# Mutations in a nanobody modelled against a GIY-YIG nuclease family protein

Target, a GIY-YIG nuclease family protein from Bacteroidota: MEYKVYILWSALLEKYYVGSTQNLEDRFYRHNAGHEKFTSTGKPWVLVWNAVFRTRAEAVQLENKIKKRGIRRYLQDNGISFGK

Starting nanobody, numbered sequentially along the chain: QVQLQESGGGLVQAGGSLRLSCAASGRTSSIQMMGWFRKAPGKEREFVAAIDYSNGRIYYADSVKGRFAFSRDNAKNTVYLQMNSLKPEDTAVYYCVAYATRTSTRRAFVVERYWGQGTQVTVSS

Computed backbone of the complex, before any changes:
């Protein structure tokens, strides 16, 4: 089983979102279809980064670390910049 | 990895129309989304429209819905923005943007954003 941590960028709002899932393709589709309440107003979303883990605990831990550090800053640590 | 070239800007009277084009070259098979942003003097850059390449869905900013129409020619790796019922507040430099996949060495998936040079649209009253 694979658990993925992923980061989205809203082209409309110019804001990031981070989450985790076992099925990234389905979850990403749902974000852009407006089926996810917290992200429905920010369509369209671009999937800008992801990483794979063997356990849910590892994925959730990274997701929380990214939220605490700040998504933009975390991406800069990894050589990615989409913001202003 | 991806190069973008805009064209079709110009001067037009309010109520008129223009059609912008953006041709993509380079690693075009890696493109996930293409779109348009605009920047007017004294204002923040703003989203105008985009197409999701995976499903063909098109998204518009509220300020342009019903007036602008986005289209794509897959054979030419080109997207278009048909701008109708133009208003003075549409005056801006319009930038094409592409979001394209870059392979990561840790099996992580990364996307890069590429900008065109911009094309000026001026709408006179």
């Amino acid at each position: 089983m694979e658990y993925k941590v992923y980061i989205l960028w809203s082209a409309l709002l110019e804001k990031y979102y981070v989450g985790s899932t076992q099925n990234l393709e389905d979850r990403f589709y749902r974000h852009n279809a407006g089926h996810e309440k917290f992200t429905s107003t920010g369509k369209p979303w671009v999937l800008v980064w992801n990483a794979v883990f063997r356990t849910r605990a590892e994925a959730v831990q990274l997701e929380n670390k990214i939220k605490k550090r700040g998504i933009r800053r975390y991406l800069q640590d990894n050589g990615i910049s989409f913001g202003k | 990895q991806v190069q973008l070239q805009e064209s079709g800007g110009g001067l037009v009277q309010a109520g008129g129309s223009l059609r912008l084009s953006c041709a993509a070259s380079g690693r075009t098979s890696s493109i996930q989304m293409m779109g348009w942003f605009r920047k007017a003097p004294g204002k923040e850059r703003e989203f105008v429209a985009a197409i999701d390449y995976s499903n063909g869905r098109i998204y518009y900013a509220d300020s342009v819905k019903g007036r602008f129409a986005f289209s794509r020619d897959n054979a030419k790796n080109t997207v278009y923005l048909q701008m109708n019922s133009l208003k003075p507040e549409d005056t801006a430099v319009y930038y094409c943007v592409a979001y394209a996949t870059r392979t990561s060495t840790r099996r992580a998936f990364v996307v890069e954003r590429y900008w065109g040079q911009g094309t000026q649209v001026t709408v006179s009253s």

All structures and outcomes here are computational, so each verdict rests on a prediction rather than an assay.

Step 1. Y99I+A108L changed two CDR3 residues of the binder. Y99 lay against target W9, V46 and F82, while A108 grazed target N50. Predicted binding was greatly reduced, and no reliable complex was obtained. Isoleucine may be too short to replace a ring across this hydrophobic patch, although A108L could also have contributed.

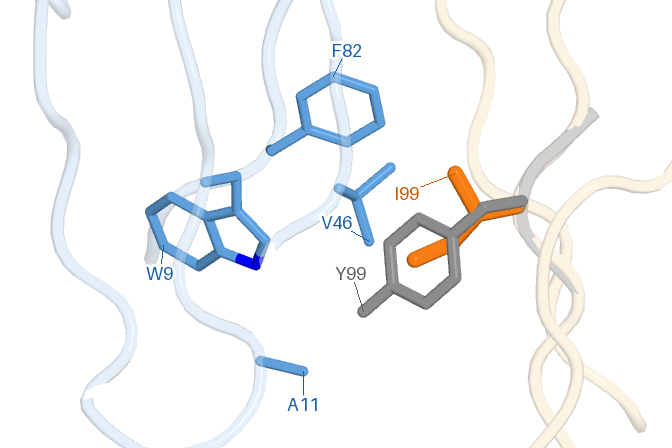
Y99I superposed on the parent pose near target W9, V46 and F82, with the old side chain gray, the new one orange and target residues blue. The close-ups each come from a single predicted structure, whose polar contacts are dashed; the text goes by what most predictions agree on, which may be fewer bonds.

Step 2. F109N+V110A replaced CDR3 side chains that touched target L47 and N50 (F109) and I80 (V110). Predicted binding was essentially unchanged, and the parent sequence stayed. N109 formed a main-chain hydrogen bond with target N50, and A110 still reached I80, suggesting that neither larger side chain was essential.

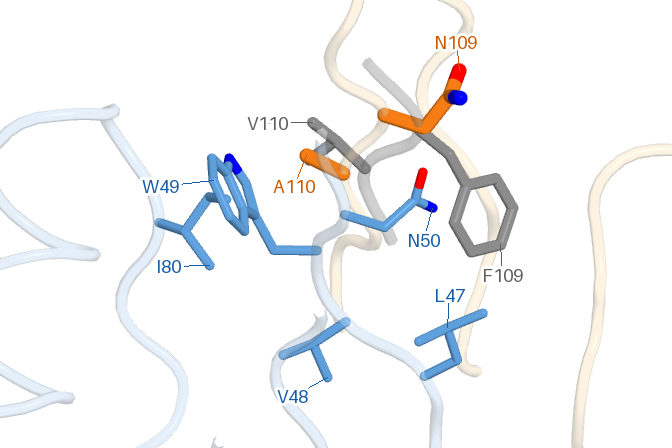
F109N+V110A with target L47, V48, W49, N50 and I80.

Step 3. R57S+F109S paired the same CDR3 site with CDR2 residue R57, which brushed target Y29, N32 and A33. The pair left predicted binding about the same and was not kept. S57 made no stable contact, while binder S109 and R107 bonded backbone to backbone with target N50 and V52. This pairing along a target strand may have offset the lost ring.

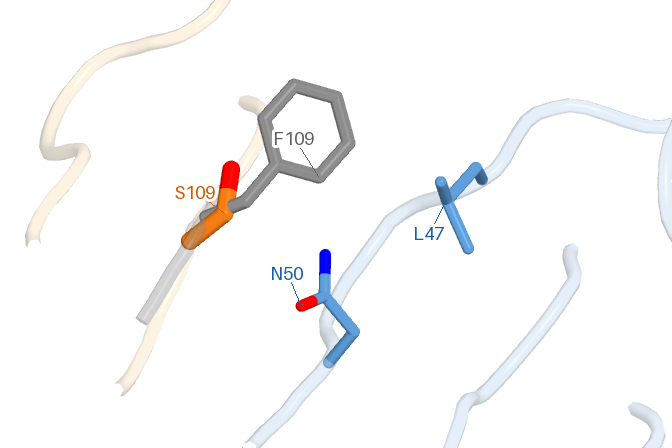
F109S beside target L47 and N50.

Step 4. Y99T+R113N altered two CDR3 residues that rested on target F82, with Y99 also covering W9 and V46. A large reduction in predicted binding followed, with no dependable pose. Short polar side chains would probably cover this nonpolar surface poorly.

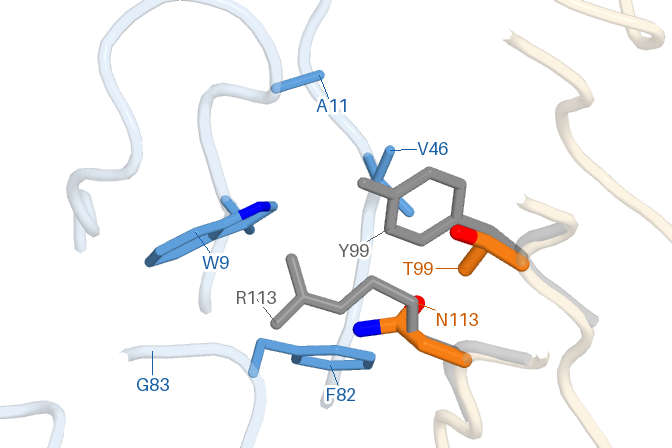
Y99T+R113N superposed on the parent pose, with target W9, V46, F82 and G83.

Step 5. M33Q+F109S changed CDR1 residue M33, which contacted target P44 and V46, along with F109 over target L47 and N50. Predicted binding was greatly improved, and this became the parent sequence. Q33 stayed against P44 and hydrogen-bonded to the backbone of target W45, which methionine's side chain could not do. Binder Q32 gained a bond to the target L47 backbone, and S109 paired with N50, although binder R45 lost its salt bridge to target E14. The new CDR1 bonds are a plausible cause, given step 3, but M33Q was never tested alone.

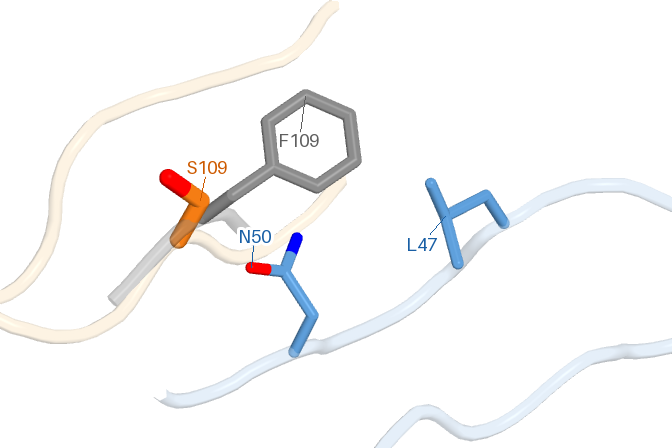
F109S next to target L47 and N50.

Step 6. Y99I+S109T affected the binder's ring over target W9, V46 and F82 and the serine paired with target N50. Predicted binding was sharply reduced, and the complex could not be placed with confidence. Loss of the tyrosine, shared with steps 1 and 4, was the likelier cause.

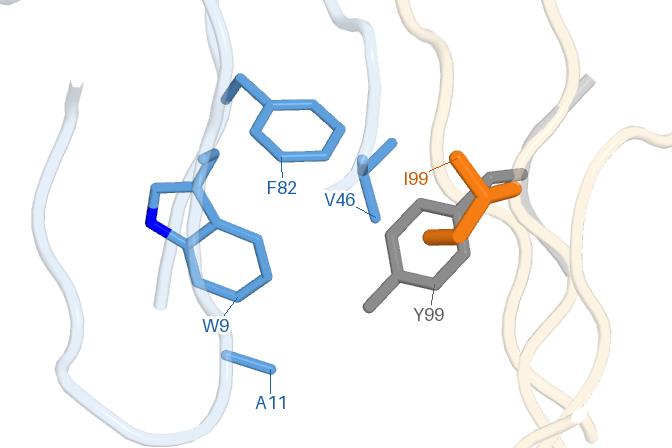
Y99I superposed on the parent pose, among target W9, A11, V46 and F82.

Step 7. In R57P+S109N, the original arginine lay on target A33 and the serine paired with target N50. The result was greatly reduced predicted binding. N109 kept its backbone bond, but P57 had no lasting contact and binder N55 left target Y29. Since asparagine at 109 and serine at 57 had been tolerated, the constrained backbone of proline may have distorted CDR2.

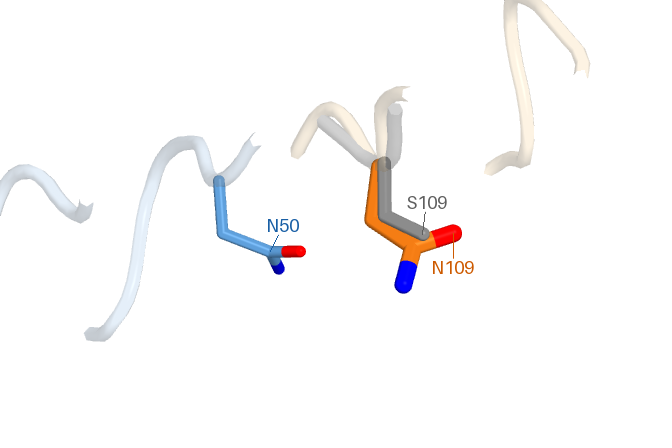
S109N beside target N50.

Step 8. Q32L+Q33L replaced the CDR1 glutamines that bonded to the backbone of target L47 and W45, respectively. Predicted binding was markedly reduced. L33 still touched target P44, but L32 only skimmed target V46, and both hydrogen bonds were gone. The salt bridge from binder R45 to target E14 returned without rescuing the design. This exposed backbone appears to favor polar partners.

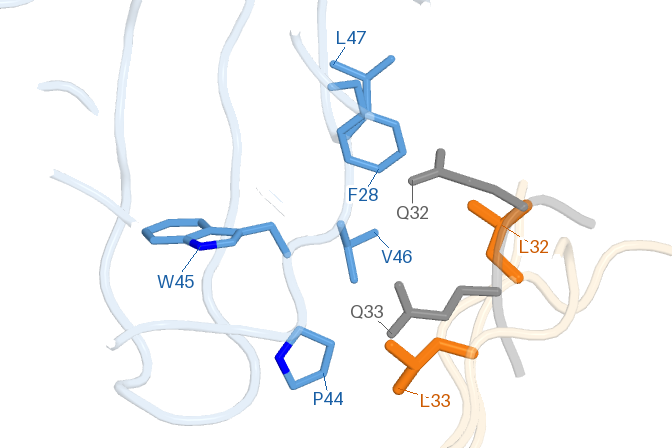
Q32L+Q33L with target F28, P44, W45, V46 and L47.

Step 9. Y59K+Y99T changed two binder tyrosines. Y59, in CDR2, bonded to the backbone of target N32 and lay against N32, K43 and P44, while Y99 covered target W9, V46 and F82. Predicted binding was greatly reduced, and no credible pose emerged. Either missing ring could explain this, and a lysine may also have been repelled by target K43.

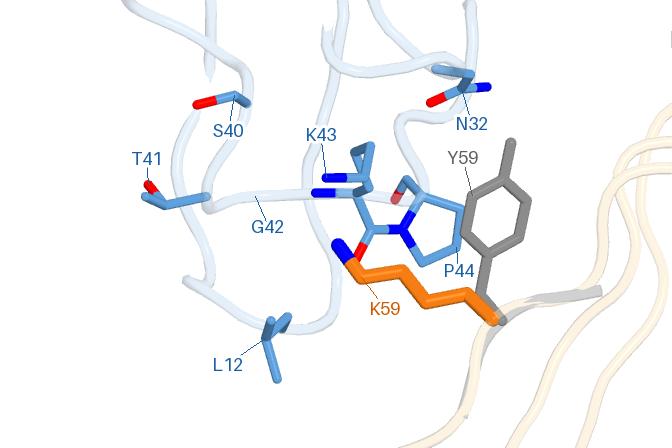
Y59K superposed on the parent pose, near target N32, K43 and P44.

Step 10. Y59F+R107V removed the hydroxyl from Y59, which bonded to target N32, and changed the CDR3 arginine whose backbone paired with target V52. These mutations reduced predicted binding. V107 preserved the pairing, and F59 still met target K43 and P44 but no longer engaged N32. The hydroxyl probably mattered, though a role for the arginine side chain was not excluded.

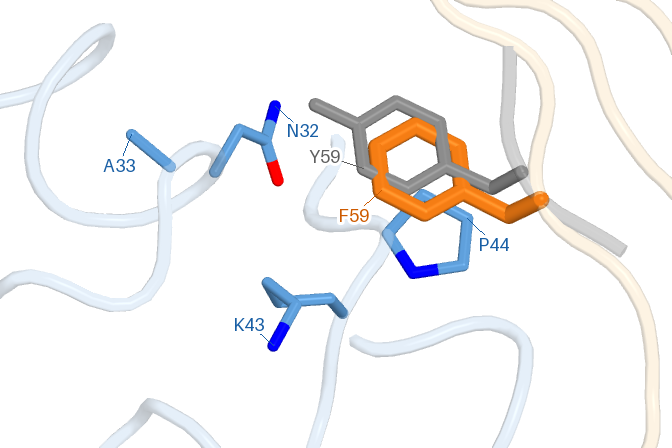
Y59F with target N32, A33, K43 and P44.

Step 11. Y59M+S109A altered the binder residues facing target N32, K43 and P44 (Y59) and N50 (S109). Predicted binding was reduced by a wide margin, and the pose was uncertain. Methionine offers neither a flat ring nor a hydroxyl, which seems a likelier reason than the small change at 109.

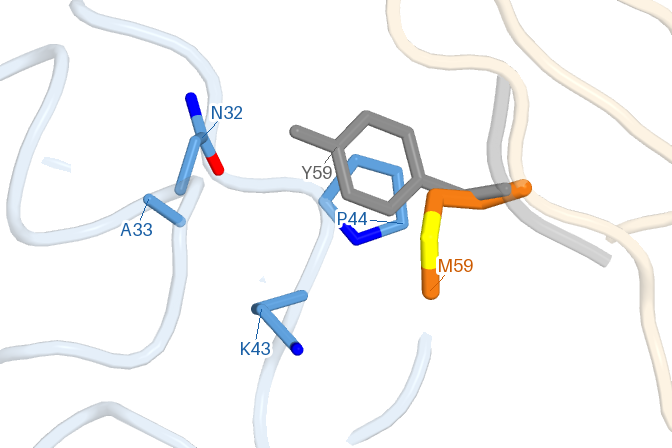
Y59M near target N32, A33, K43 and P44.

Step 12. R57L+A108Q replaced residues touching target A33 and A51, respectively. Predicted binding was improved, and both mutations entered the parent sequence. L57 only brushed target N32, whereas Q108 lay against target W49 and hydrogen-bonded to it. The longer polar side chain may have strengthened the strand contact, but the two mutations were not separated.

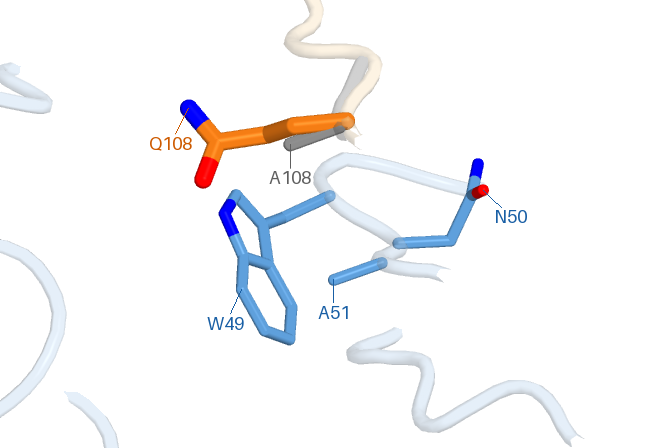
A108Q with target W49, N50 and A51.

Step 13. Q32Y+N55D changed binder Q32, which touched target F28 and L47 and bonded to the L47 backbone, and CDR2 residue N55, which rested on target Y29. Predicted binding was strongly reduced. Y32 retained the bond but not the packing, D55 made no persistent contact, and binder Q108 lost its bond to target W49. A poorly fitting ring, the new negative charge or both may have been responsible.

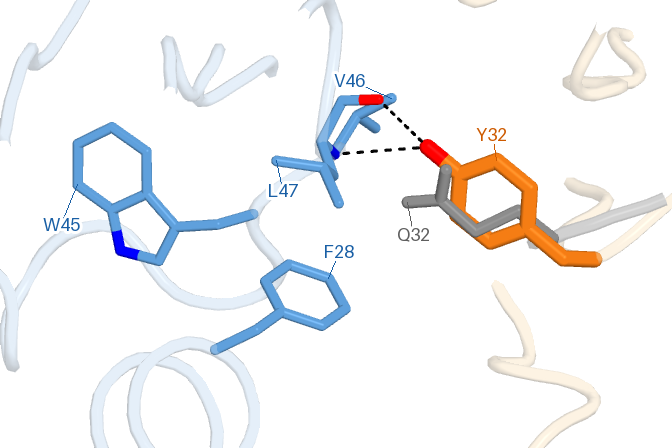
Q32Y with target F28, W45, V46 and L47.

Step 14. Q32I+R107F substituted the glutamine bonded to target L47 and the arginine paired with target V52. Here predicted binding was reduced. F107 maintained the main-chain bond, while I32 barely reached target V46 and L47. As with leucine, a side chain unable to hydrogen-bond seemed ill suited to position 32.

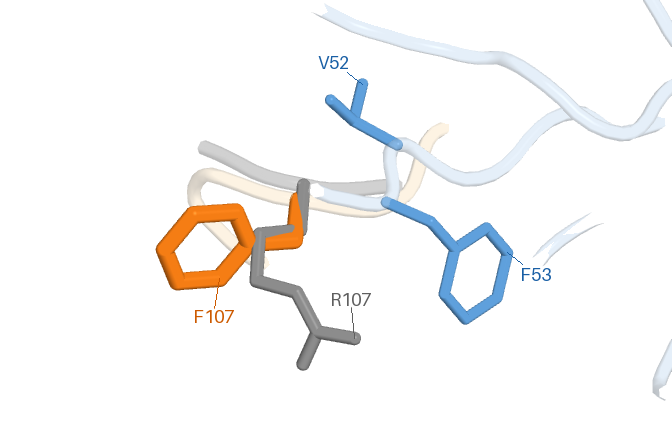
R107F beside target V52 and F53.

Step 15. N55Y+S109G altered the binder's contacts with target Y29 and N50, respectively. Predicted binding was reduced. Y55 stayed on Y29 and added a bond to the target E25 backbone, and G109 still paired with N50. However, binder D52 and Q108 lost their bonds to target N32 and W49. The bulkier ring or the more flexible glycine may have shifted the loops.

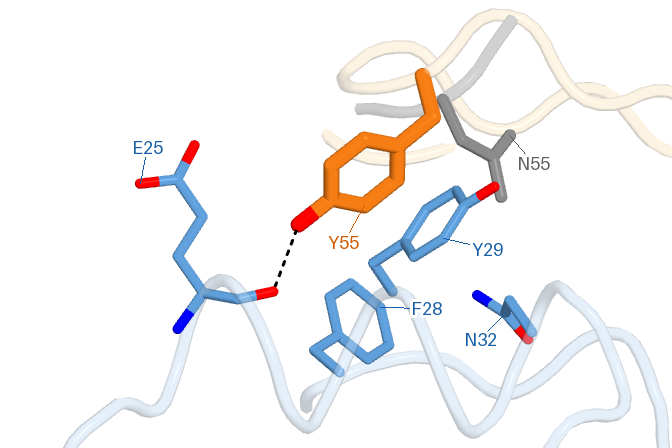
N55Y with target E25, F28, Y29 and N32.

Step 16. Y59D+S109V replaced the tyrosine spanning target N32, K43 and P44 and the serine paired with target N50. The variant showed reduced predicted binding. V109 kept the pairing and D59 formed a salt bridge with K43, but target N32 lost its bonds to binder positions 59 and 52. The charge pair apparently could not make up for them.

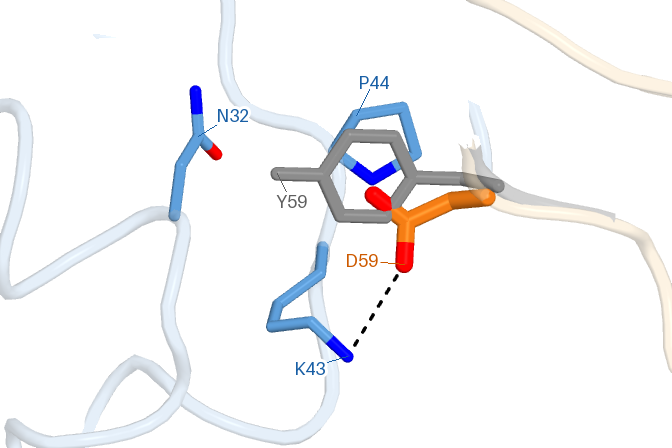
Y59D with target N32, K43 and P44.

Step 17. Q33I+V111F changed binder Q33, which touched target P44 and bonded to W45, and CDR3 residue V111, which packed and paired with target V48. Predicted binding was greatly reduced, with no trustworthy pose. Isoleucine cannot make the glutamine's hydrogen bond, and phenylalanine may have crowded the strand.

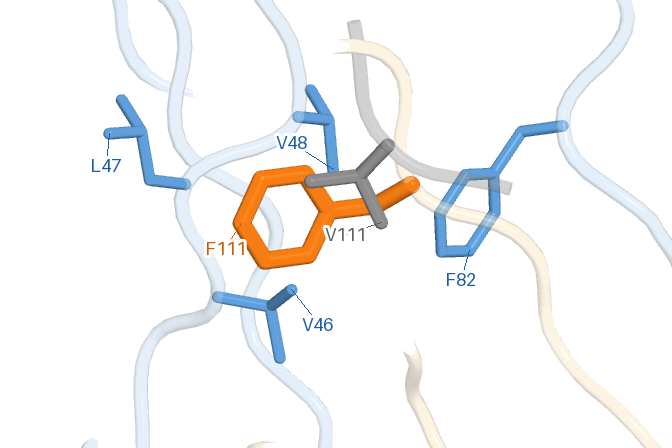
V111F near target V46, L47, V48 and F82.

Step 18. Y59W+R113Y placed new rings at sites facing target N32, K43 and P44 (Y59) and F82 (R113). Predicted binding was substantially reduced. Both new residues kept these contacts, including the bond to the N32 backbone, so the local contacts do not explain the result. Added bulk may have disturbed neighbors, since binder Q33, F47 and D52 lost contacts with target P44, A11 and N32, respectively.

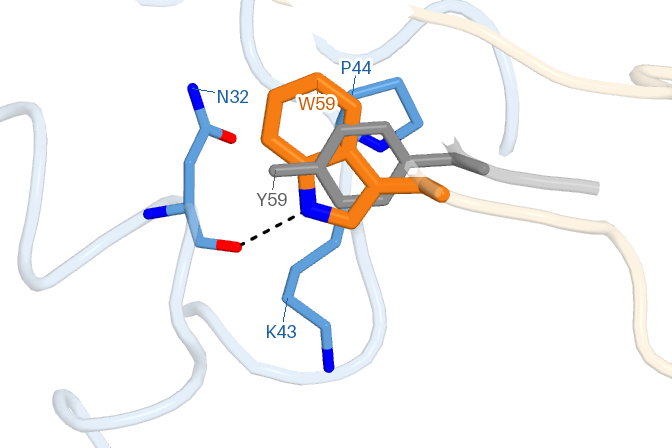
Y59W with target N32, K43 and P44.

Step 19. S104L+V111T changed CDR3 residue S104, which had no steady contact, and V111, which packed and paired with target V48. Predicted binding was improved, and both mutations were retained. L104 made no stable contact either. T111 kept the valine's contacts and added a hydrogen bond to the target L47 backbone. A hydroxyl on a side chain of similar shape is the likely explanation, although an indirect effect of L104 remains possible.

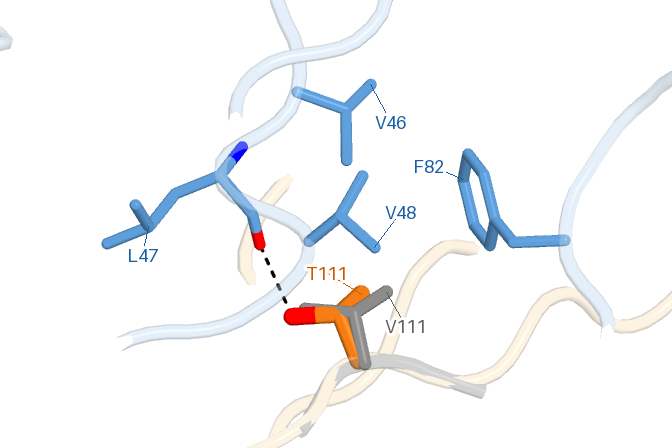
V111T with target V46, L47, V48 and F82.

The best design carried M33Q+R57L+S104L+A108Q+F109S+V111T, with a confident modelled interface and greatly improved predicted binding relative to the start.

Final nanobody: QVQLQESGGGLVQAGGSLRLSCAASGRTSSIQQMGWFRKAPGKEREFVAAIDYSNGLIYYADSVKGRFAFSRDNAKNTVYLQMNSLKPEDTAVYYCVAYATRTLTRRQSVTERYWGQGTQVTVSS

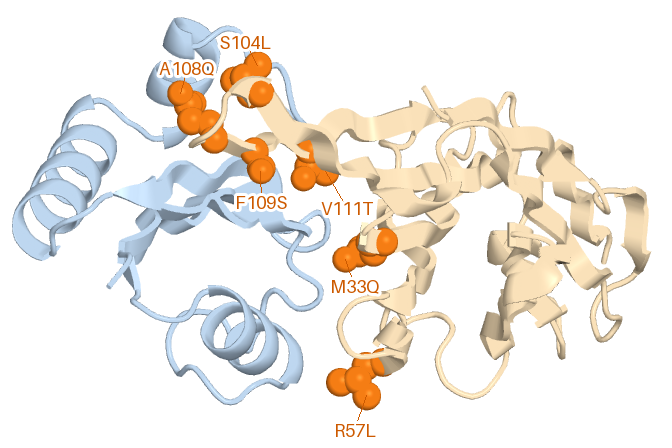
The final complex, with the target pale blue, the binder pale orange and side chains that differ from the start as orange spheres.

Overall, the predictions favored a binder that satisfies the target's exposed backbone from W45 to V52. Glutamines at binder positions 32 and 33 and threonine at 111 supplied side-chain hydrogen bonds there, and Q108 added one to target W49. Positions 107, 109 and 111 paired through their main chain, with no need for a large hydrophobic residue at 109. Tyrosine was favored at 99, over target V46 and F82, and at 59, where it lay on target K43 and P44 and joined binder D52 in bonding to target N32. Binder F47, V110 and R113 added packing on target A11, I80 and F82, respectively.

The predictions disfavored replacing either tyrosine, placing hydrophobic residues at 32 or 33, proline at 57, and bulky rings at 55 or 111. New contacts that came at the expense of existing hydrogen bonds did not pay off. Because mutations were always paired, each preference at a single position remains an inference.